Q: How does a minibinder grip a site where exposed methionines and aliphatic side chains lie among glutamates and an arginine? It has to cover the greasy surface while accommodating the charges. The target is an acyl carrier protein from Alphaproteobacteria.

Target sequence: MTLEEKVFAAFQETFDLAEGTDRGTLVYREFPDWNSIGHMTLVAALETHFDAMLEANDILAMSSFQKAVEIMAKYDVH

Starting binder: MKLLPFKVIVVDNETGEEVKDKAADVYELPDGRIYVLVGLRDKDGDIVDVLKTTVERSTKSVVVKDDNGNSYTLYLEEQ

Backbone model:
Amino acid sequence: MTLEEKVFAAFQETFDLAEGTDRGTLVYREFPDWNSIGHMTLVAALETHFDAMLEANDILAMSSFQKAVEIMAKYDVH
Amino acid sequence: MKLLPFKVIVVDNETGEEVKDKAADVYELPDGRIYVLVGLRDKDGDIVDVLKTTVERSTKSVVVKDDNGNSYTLYLEEQ
């Protein structure tokens, strides 16, 4: 599973996304239910999928799907 | 991680006042400890600070510092 696919799986779990969702629409406070509550839920889903505890600065910086993929690269360890 | 039904109260140790505007969840880890994950919100409802710690499930309070060195006490009550 690619990095992007793994990140998208966490988003799908958190927001109940359809398979064909335009990932460019996944923006904090713009996409439905991605508010402060949804954000912390997304963080927990990412931590579970990556078996990692995210640093606070990474949590605060995660403002879109593309940014999430960029941030999660350092947590994608084999 | 399994979400647990906890009430979390956050107190700013510099002011002595409760921080009510927060999003907080508590998770059970495989070893039975709890992971406490708290987002503090500004007046617009956005997460502007994060507090996180891992403690024993029986823990009733814990002191946590944010990245700026600000100190908070988290009071934990399993529901």

A: Comparing variants shows how to strike that balance. All structures and changes in binding here are computed, and none is confirmed by measurement. Each variant is judged against the template, the best design so far, which at first is the starting binder.

Q: What does K52E do, on the binder's fourth strand?

A: Predicted binding is greatly reduced. K52 only grazes target L54, and the glutamate variant cannot be placed reliably on the target. With target E55 nearby, repulsion from the reversed charge is a plausible cause.

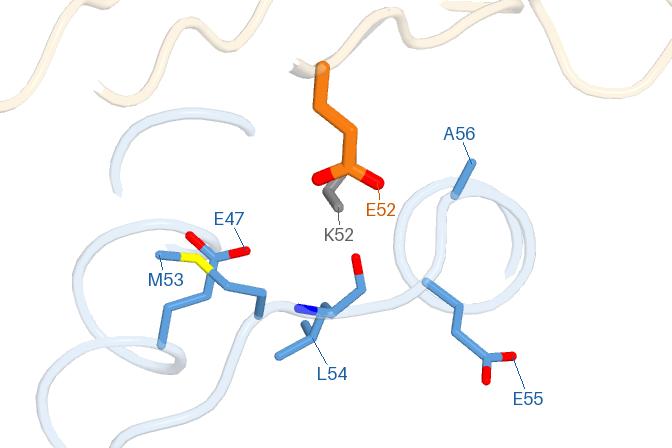
K52E overlaid on the template's pose, with the old side chain gray, the new one orange, and target E47, M53, L54, E55 and A56 blue. Each close-up shows one of several predicted models, with close polar atoms joined by dashes; the discussion ignores those that don't recur across predictions.

Q: And L37Y, on the third strand?

A: It underperforms in silico. L37 rests against M40 and V43 on a target helix, whereas tyrosine leaves the binding arrangement uncertain. A rigid ring with a polar tip probably fits this hydrophobic spot less well.

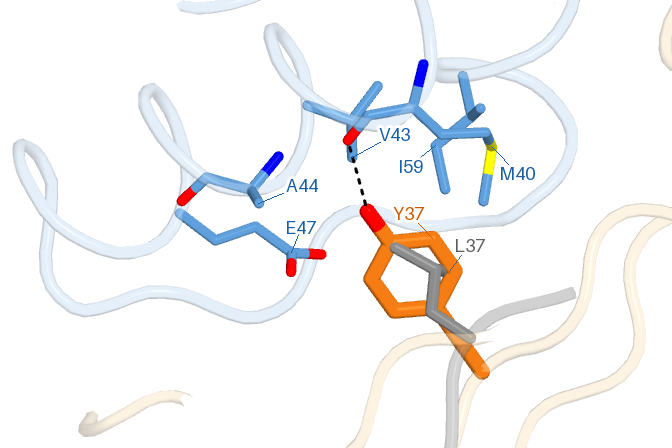
L37Y beside target M40, V43, A44, E47 and I59.

Q: What about I47S, in a binder loop?

A: This is predicted to destabilize the complex severely. The isoleucine lies against target S36 and M40, and no dependable bound structure emerges with serine. A small polar side chain presumably gives up too much nonpolar contact.

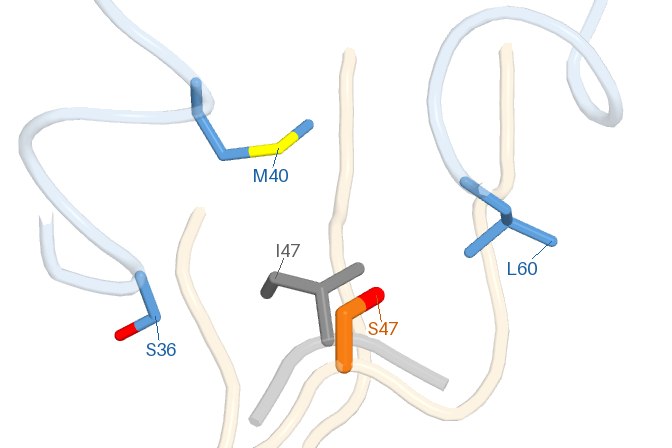
I47S overlaid on the template's pose, near target S36, M40 and L60.

Q: How does I47F fare at the same position?

A: Predicted binding is reduced, though less than with serine. Its docking is also too uncertain to show what replaces the contacts with target S36 and M40. Hydrophobicity alone seems insufficient, so shape likely matters too.

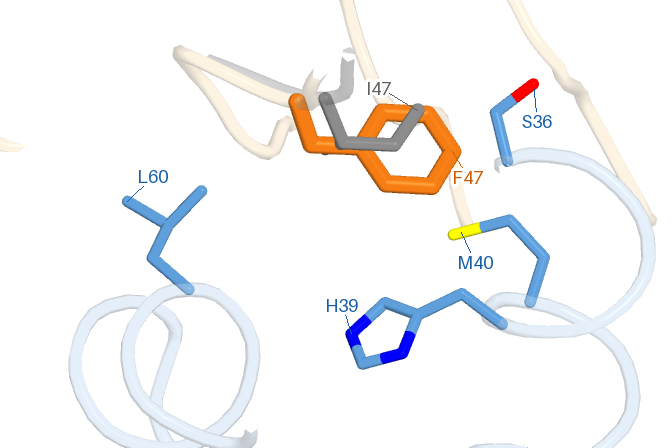
I47F with target S36, H39, M40 and L60.

Q: What happens with Y35W, on the third strand?

A: The variant underperforms badly in silico. Y35 hydrogen-bonds to target E47 and leans on both E47 and M53. Tryptophan yields no trustworthy model of the complex, perhaps because its fused rings are too broad for this space.

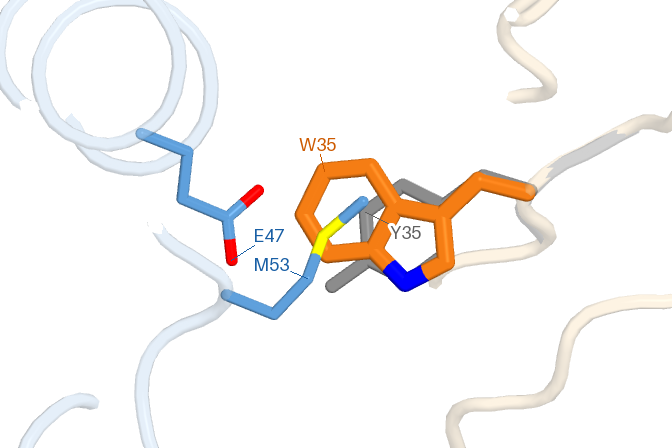
Y35W overlaid on the template's pose, beside target E47 and M53.

Q: And D25V, on the second strand?

A: Predicted binding is greatly improved, and this variant becomes the template. The aspartate has no lasting target contact, while valine settles against target M40. Replacing a carboxylate with a nonpolar, strand-favoring side chain probably makes the methionine easier to bury. Elsewhere, binder M1 gains a backbone hydrogen bond to target E13 and contacts with target A45 and T48, while binder D46 loses its hydrogen bond to target Y28.

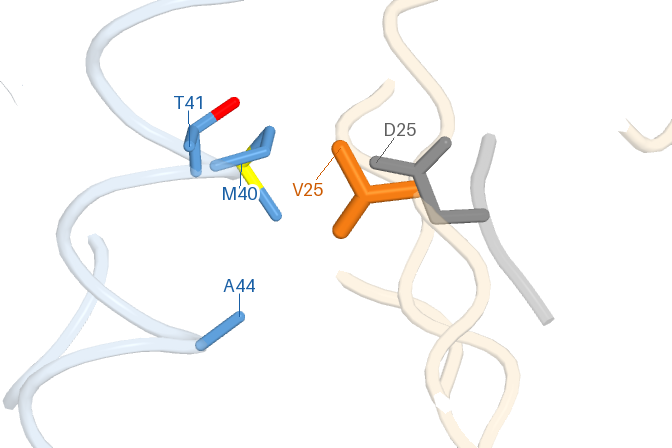
D25V facing target M40, T41 and A44.

Q: With V25 in place, what does the loop substitution D67L do?

A: It is predicted to destabilize the complex strongly. The aspartate only skims target A56 and N57, and leucine presses more closely on both, so the contacts do not explain the loss. The loop may prefer a polar residue.

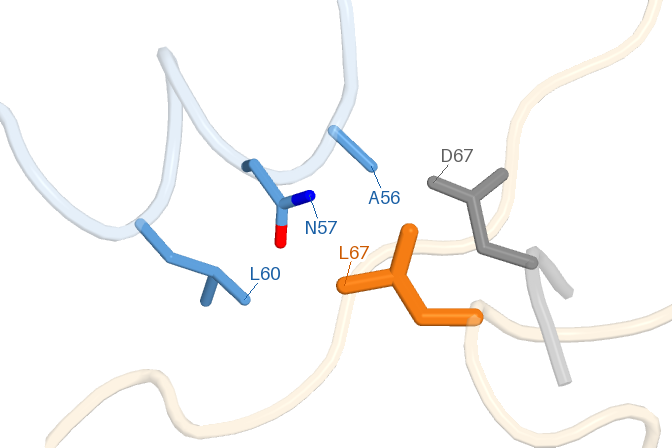
D67L near target A56, N57 and L60.

Q: What about Y35I?

A: It outperforms the template in silico and is carried forward with V25. In the outgoing template, tyrosine touches target E47 and M53 without its earlier hydrogen bond, and isoleucine keeps only M53. Shedding the ring may let the neighbors settle: binder M1, L29 and P30 now pack against target E13, E47 and T48, respectively. Binder Y27 does lose contact with target T48, as does binder I47 with target M40.

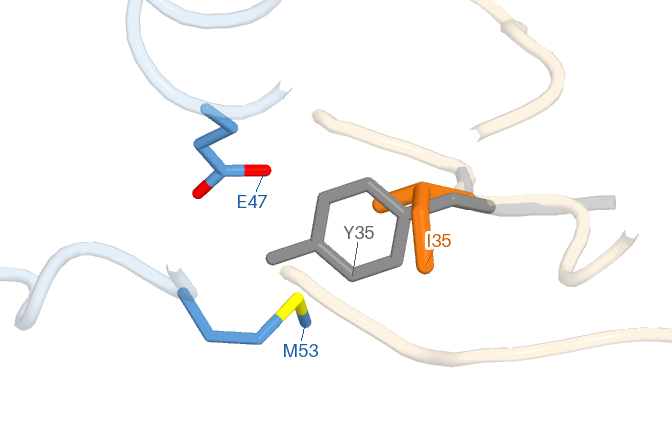
Y35I beside target E47 and M53.

Q: How does V48L fare, on the fourth strand?

A: Predicted binding is essentially unchanged, so the template stays. Both side chains merely brush target L60, and the extra carbon finds nothing new to cover.

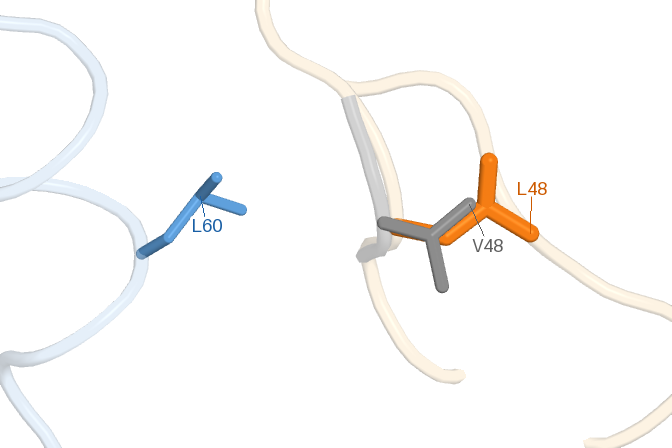
V48L next to target L60.

Q: And V50A, along the same strand?

A: It performs about as well as the template in silico and is not adopted. Valine covers target A56, I59 and L60, and alanine keeps the first two. Shifts elsewhere may balance out: binder L3, G45 and I47 gain contacts with target T41, Y28 and M40, respectively, while binder M1 and L29 let go of target E13 and E47.

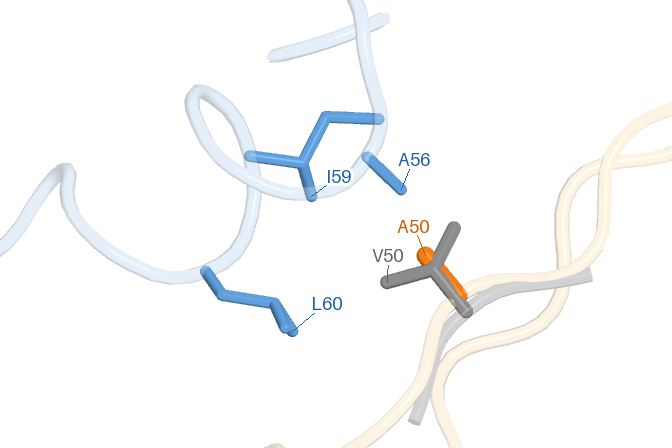
V50A with target A56, I59 and L60.

Q: What comes of A24F, on the second strand?

A: There is no appreciable change in predicted binding, and alanine stays. It lightly touches target I37, while phenylalanine just reaches target M40. Binder I47 also regains contact with that methionine, but the ring itself appears too peripheral to help.

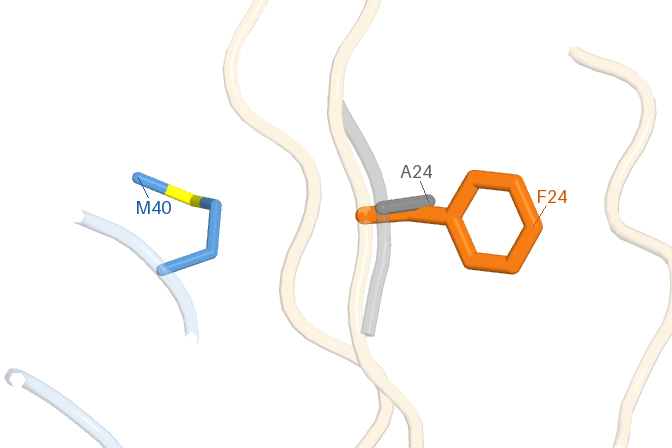
A24F near target M40.

Q: What does I47Y do?

A: Predicted binding is sharply reduced. In this template, isoleucine sits against target S36 and H39. Tyrosine keeps both, adds target Y28 and M40, and hydrogen-bonds to the S36 backbone, while the backbone of binder G45 bonds to target Y28. However, binder M1 loses its hydrogen bond and packing with target E13, and binder L29 leaves target E47. V50A tolerates those same losses, so the contacts alone do not explain this result. As with phenylalanine, the ring may be awkward to accommodate.

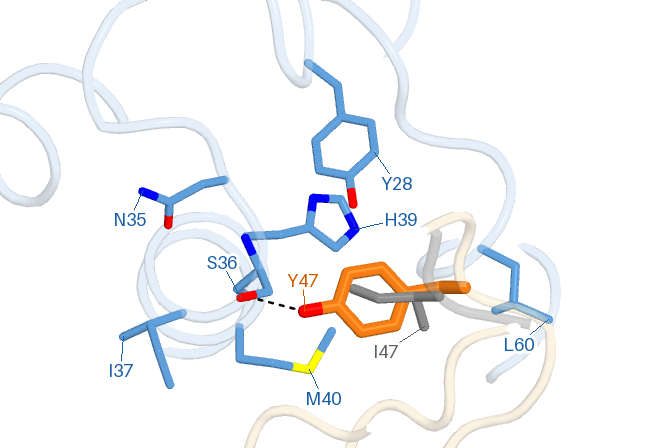
I47Y among target Y28, S36, H39 and M40.

Q: And L3E, near the binder's amino terminus?

A: It underperforms by a wide margin in silico. Leucine has only a glancing contact with target T41, and glutamate has no stable partner. Binder L37 gains target A44, but binder M1, L29 and P30 lose packing against target E13, E47 and T48. The leucine may support this edge of the binder, or an acidic target may disfavor another negative charge.

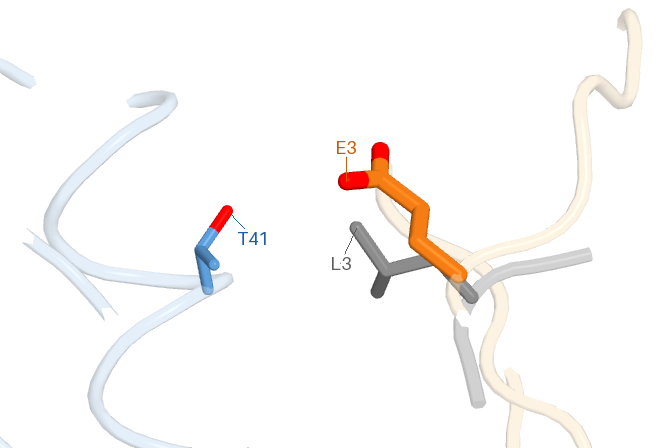
L3E close to target T41.

Q: How about V48T?

A: Predicted binding holds about level, and valine is retained. Threonine grazes target L60 just as valine does. Together with V48L, this suggests a rim position that tolerates modest changes in size or polarity.

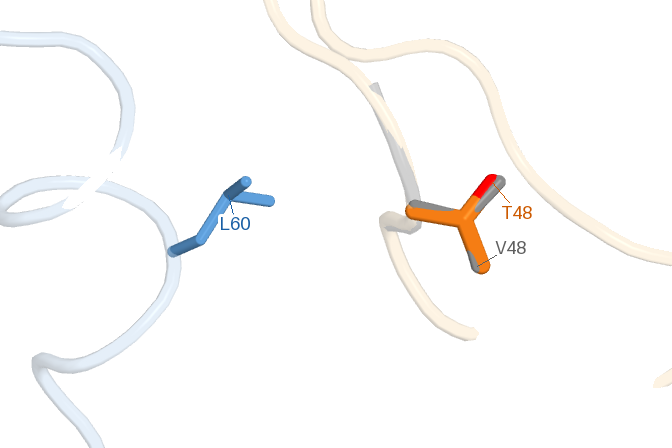
V48T next to target L60.

Q: What happens with D67H?

A: It is predicted neither to stabilize nor to destabilize the complex noticeably, so the template stands. Faint contacts with target A56 and N57 become faint contacts with N57 and L60, and binder D46 adds packing against target R29. Since histidine is tolerated and leucine is not, polarity may matter more here than negative charge.

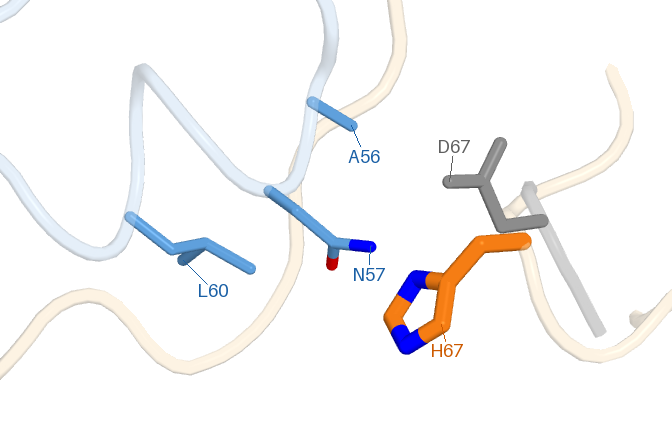
D67H near target A56, N57 and L60.

Q: And the loop substitution D46N?

A: The variant roughly matches the template in silico and is not carried forward. The salt bridge to target R29 becomes a hydrogen bond, so a neutral polar partner seems sufficient for that arginine.

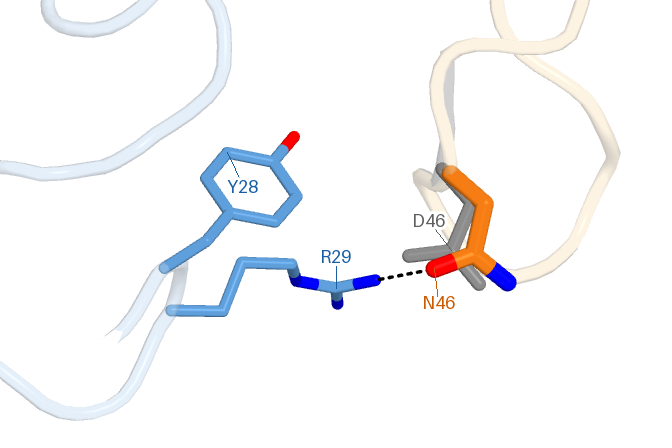
D46N beside target Y28 and R29.

Q: What does I35R do?

A: It is predicted to stabilize the complex, and it becomes the template. Arginine keeps isoleucine's contact with target M53 and adds a salt bridge to target E47. Its flexible hydrocarbon stem and charged tip plausibly suit this mixed surface better than a broad ring does. Binder L37 gains target A44 and E47, and binder I47 regains target M40. Binder L29 and P30 lose their contacts with target E47 and T48, but binder D31 no longer sits close to the like charge of target D51.

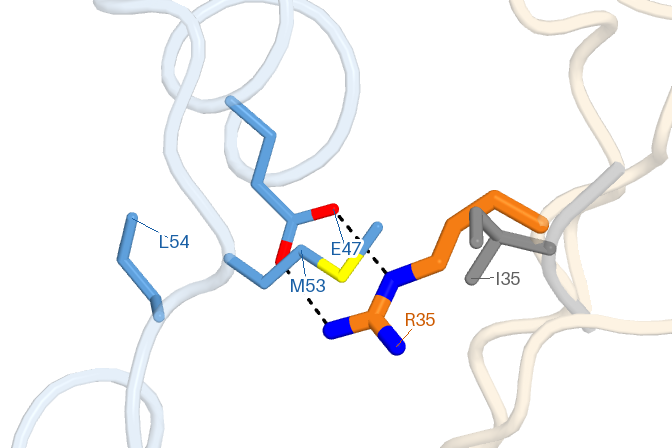
I35R with target E47, M53 and L54.

Q: Which design is best overall?

A: The one carrying D25V+Y35R relative to the starting binder, which it far outperforms in silico. Its interface is modelled with confidence.

Final sequence: MKLLPFKVIVVDNETGEEVKDKAAVVYELPDGRIRVLVGLRDKDGDIVDVLKTTVERSTKSVVVKDDNGNSYTLYLEEQ

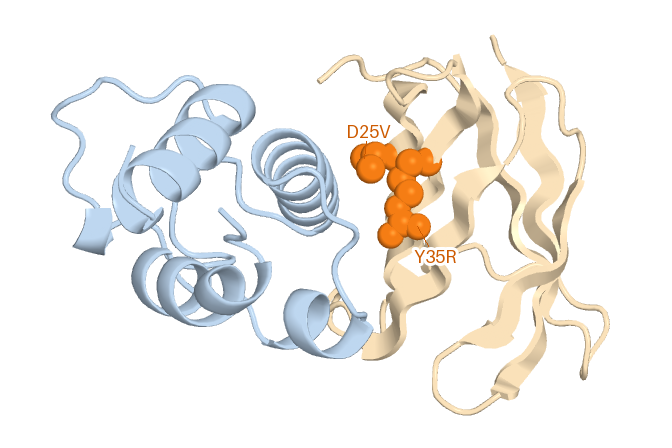
The whole final complex, with the target pale blue, the binder pale orange, and the side chains of D25V+Y35R as orange spheres.

Q: So what does this target want from a binder?

A: The predictions favor aliphatic side chains along the target helix bearing M40, V43 and A44: valine at binder position 25, leucine at 37 and isoleucine at 47. At binder position 35 they favor arginine, which serves both target E47 and M53. Around this center, binder M1 and Y27 cover target A44 and T48, binder R41 hydrogen-bonds to target S36, and aspartate or asparagine at binder position 46 meets target R29. Binder positions 24, 48 and 50 tolerate the substitutions examined.

On the binder, the predictions argue against tryptophan at 35, tyrosine at 37, serine or aromatic rings at 47, leucine at 67, and acidic residues at 3, 25 or 52. They also caution against judging by contacts alone, since a side chain that touches more can lower predicted binding, and one that hardly touches can still matter.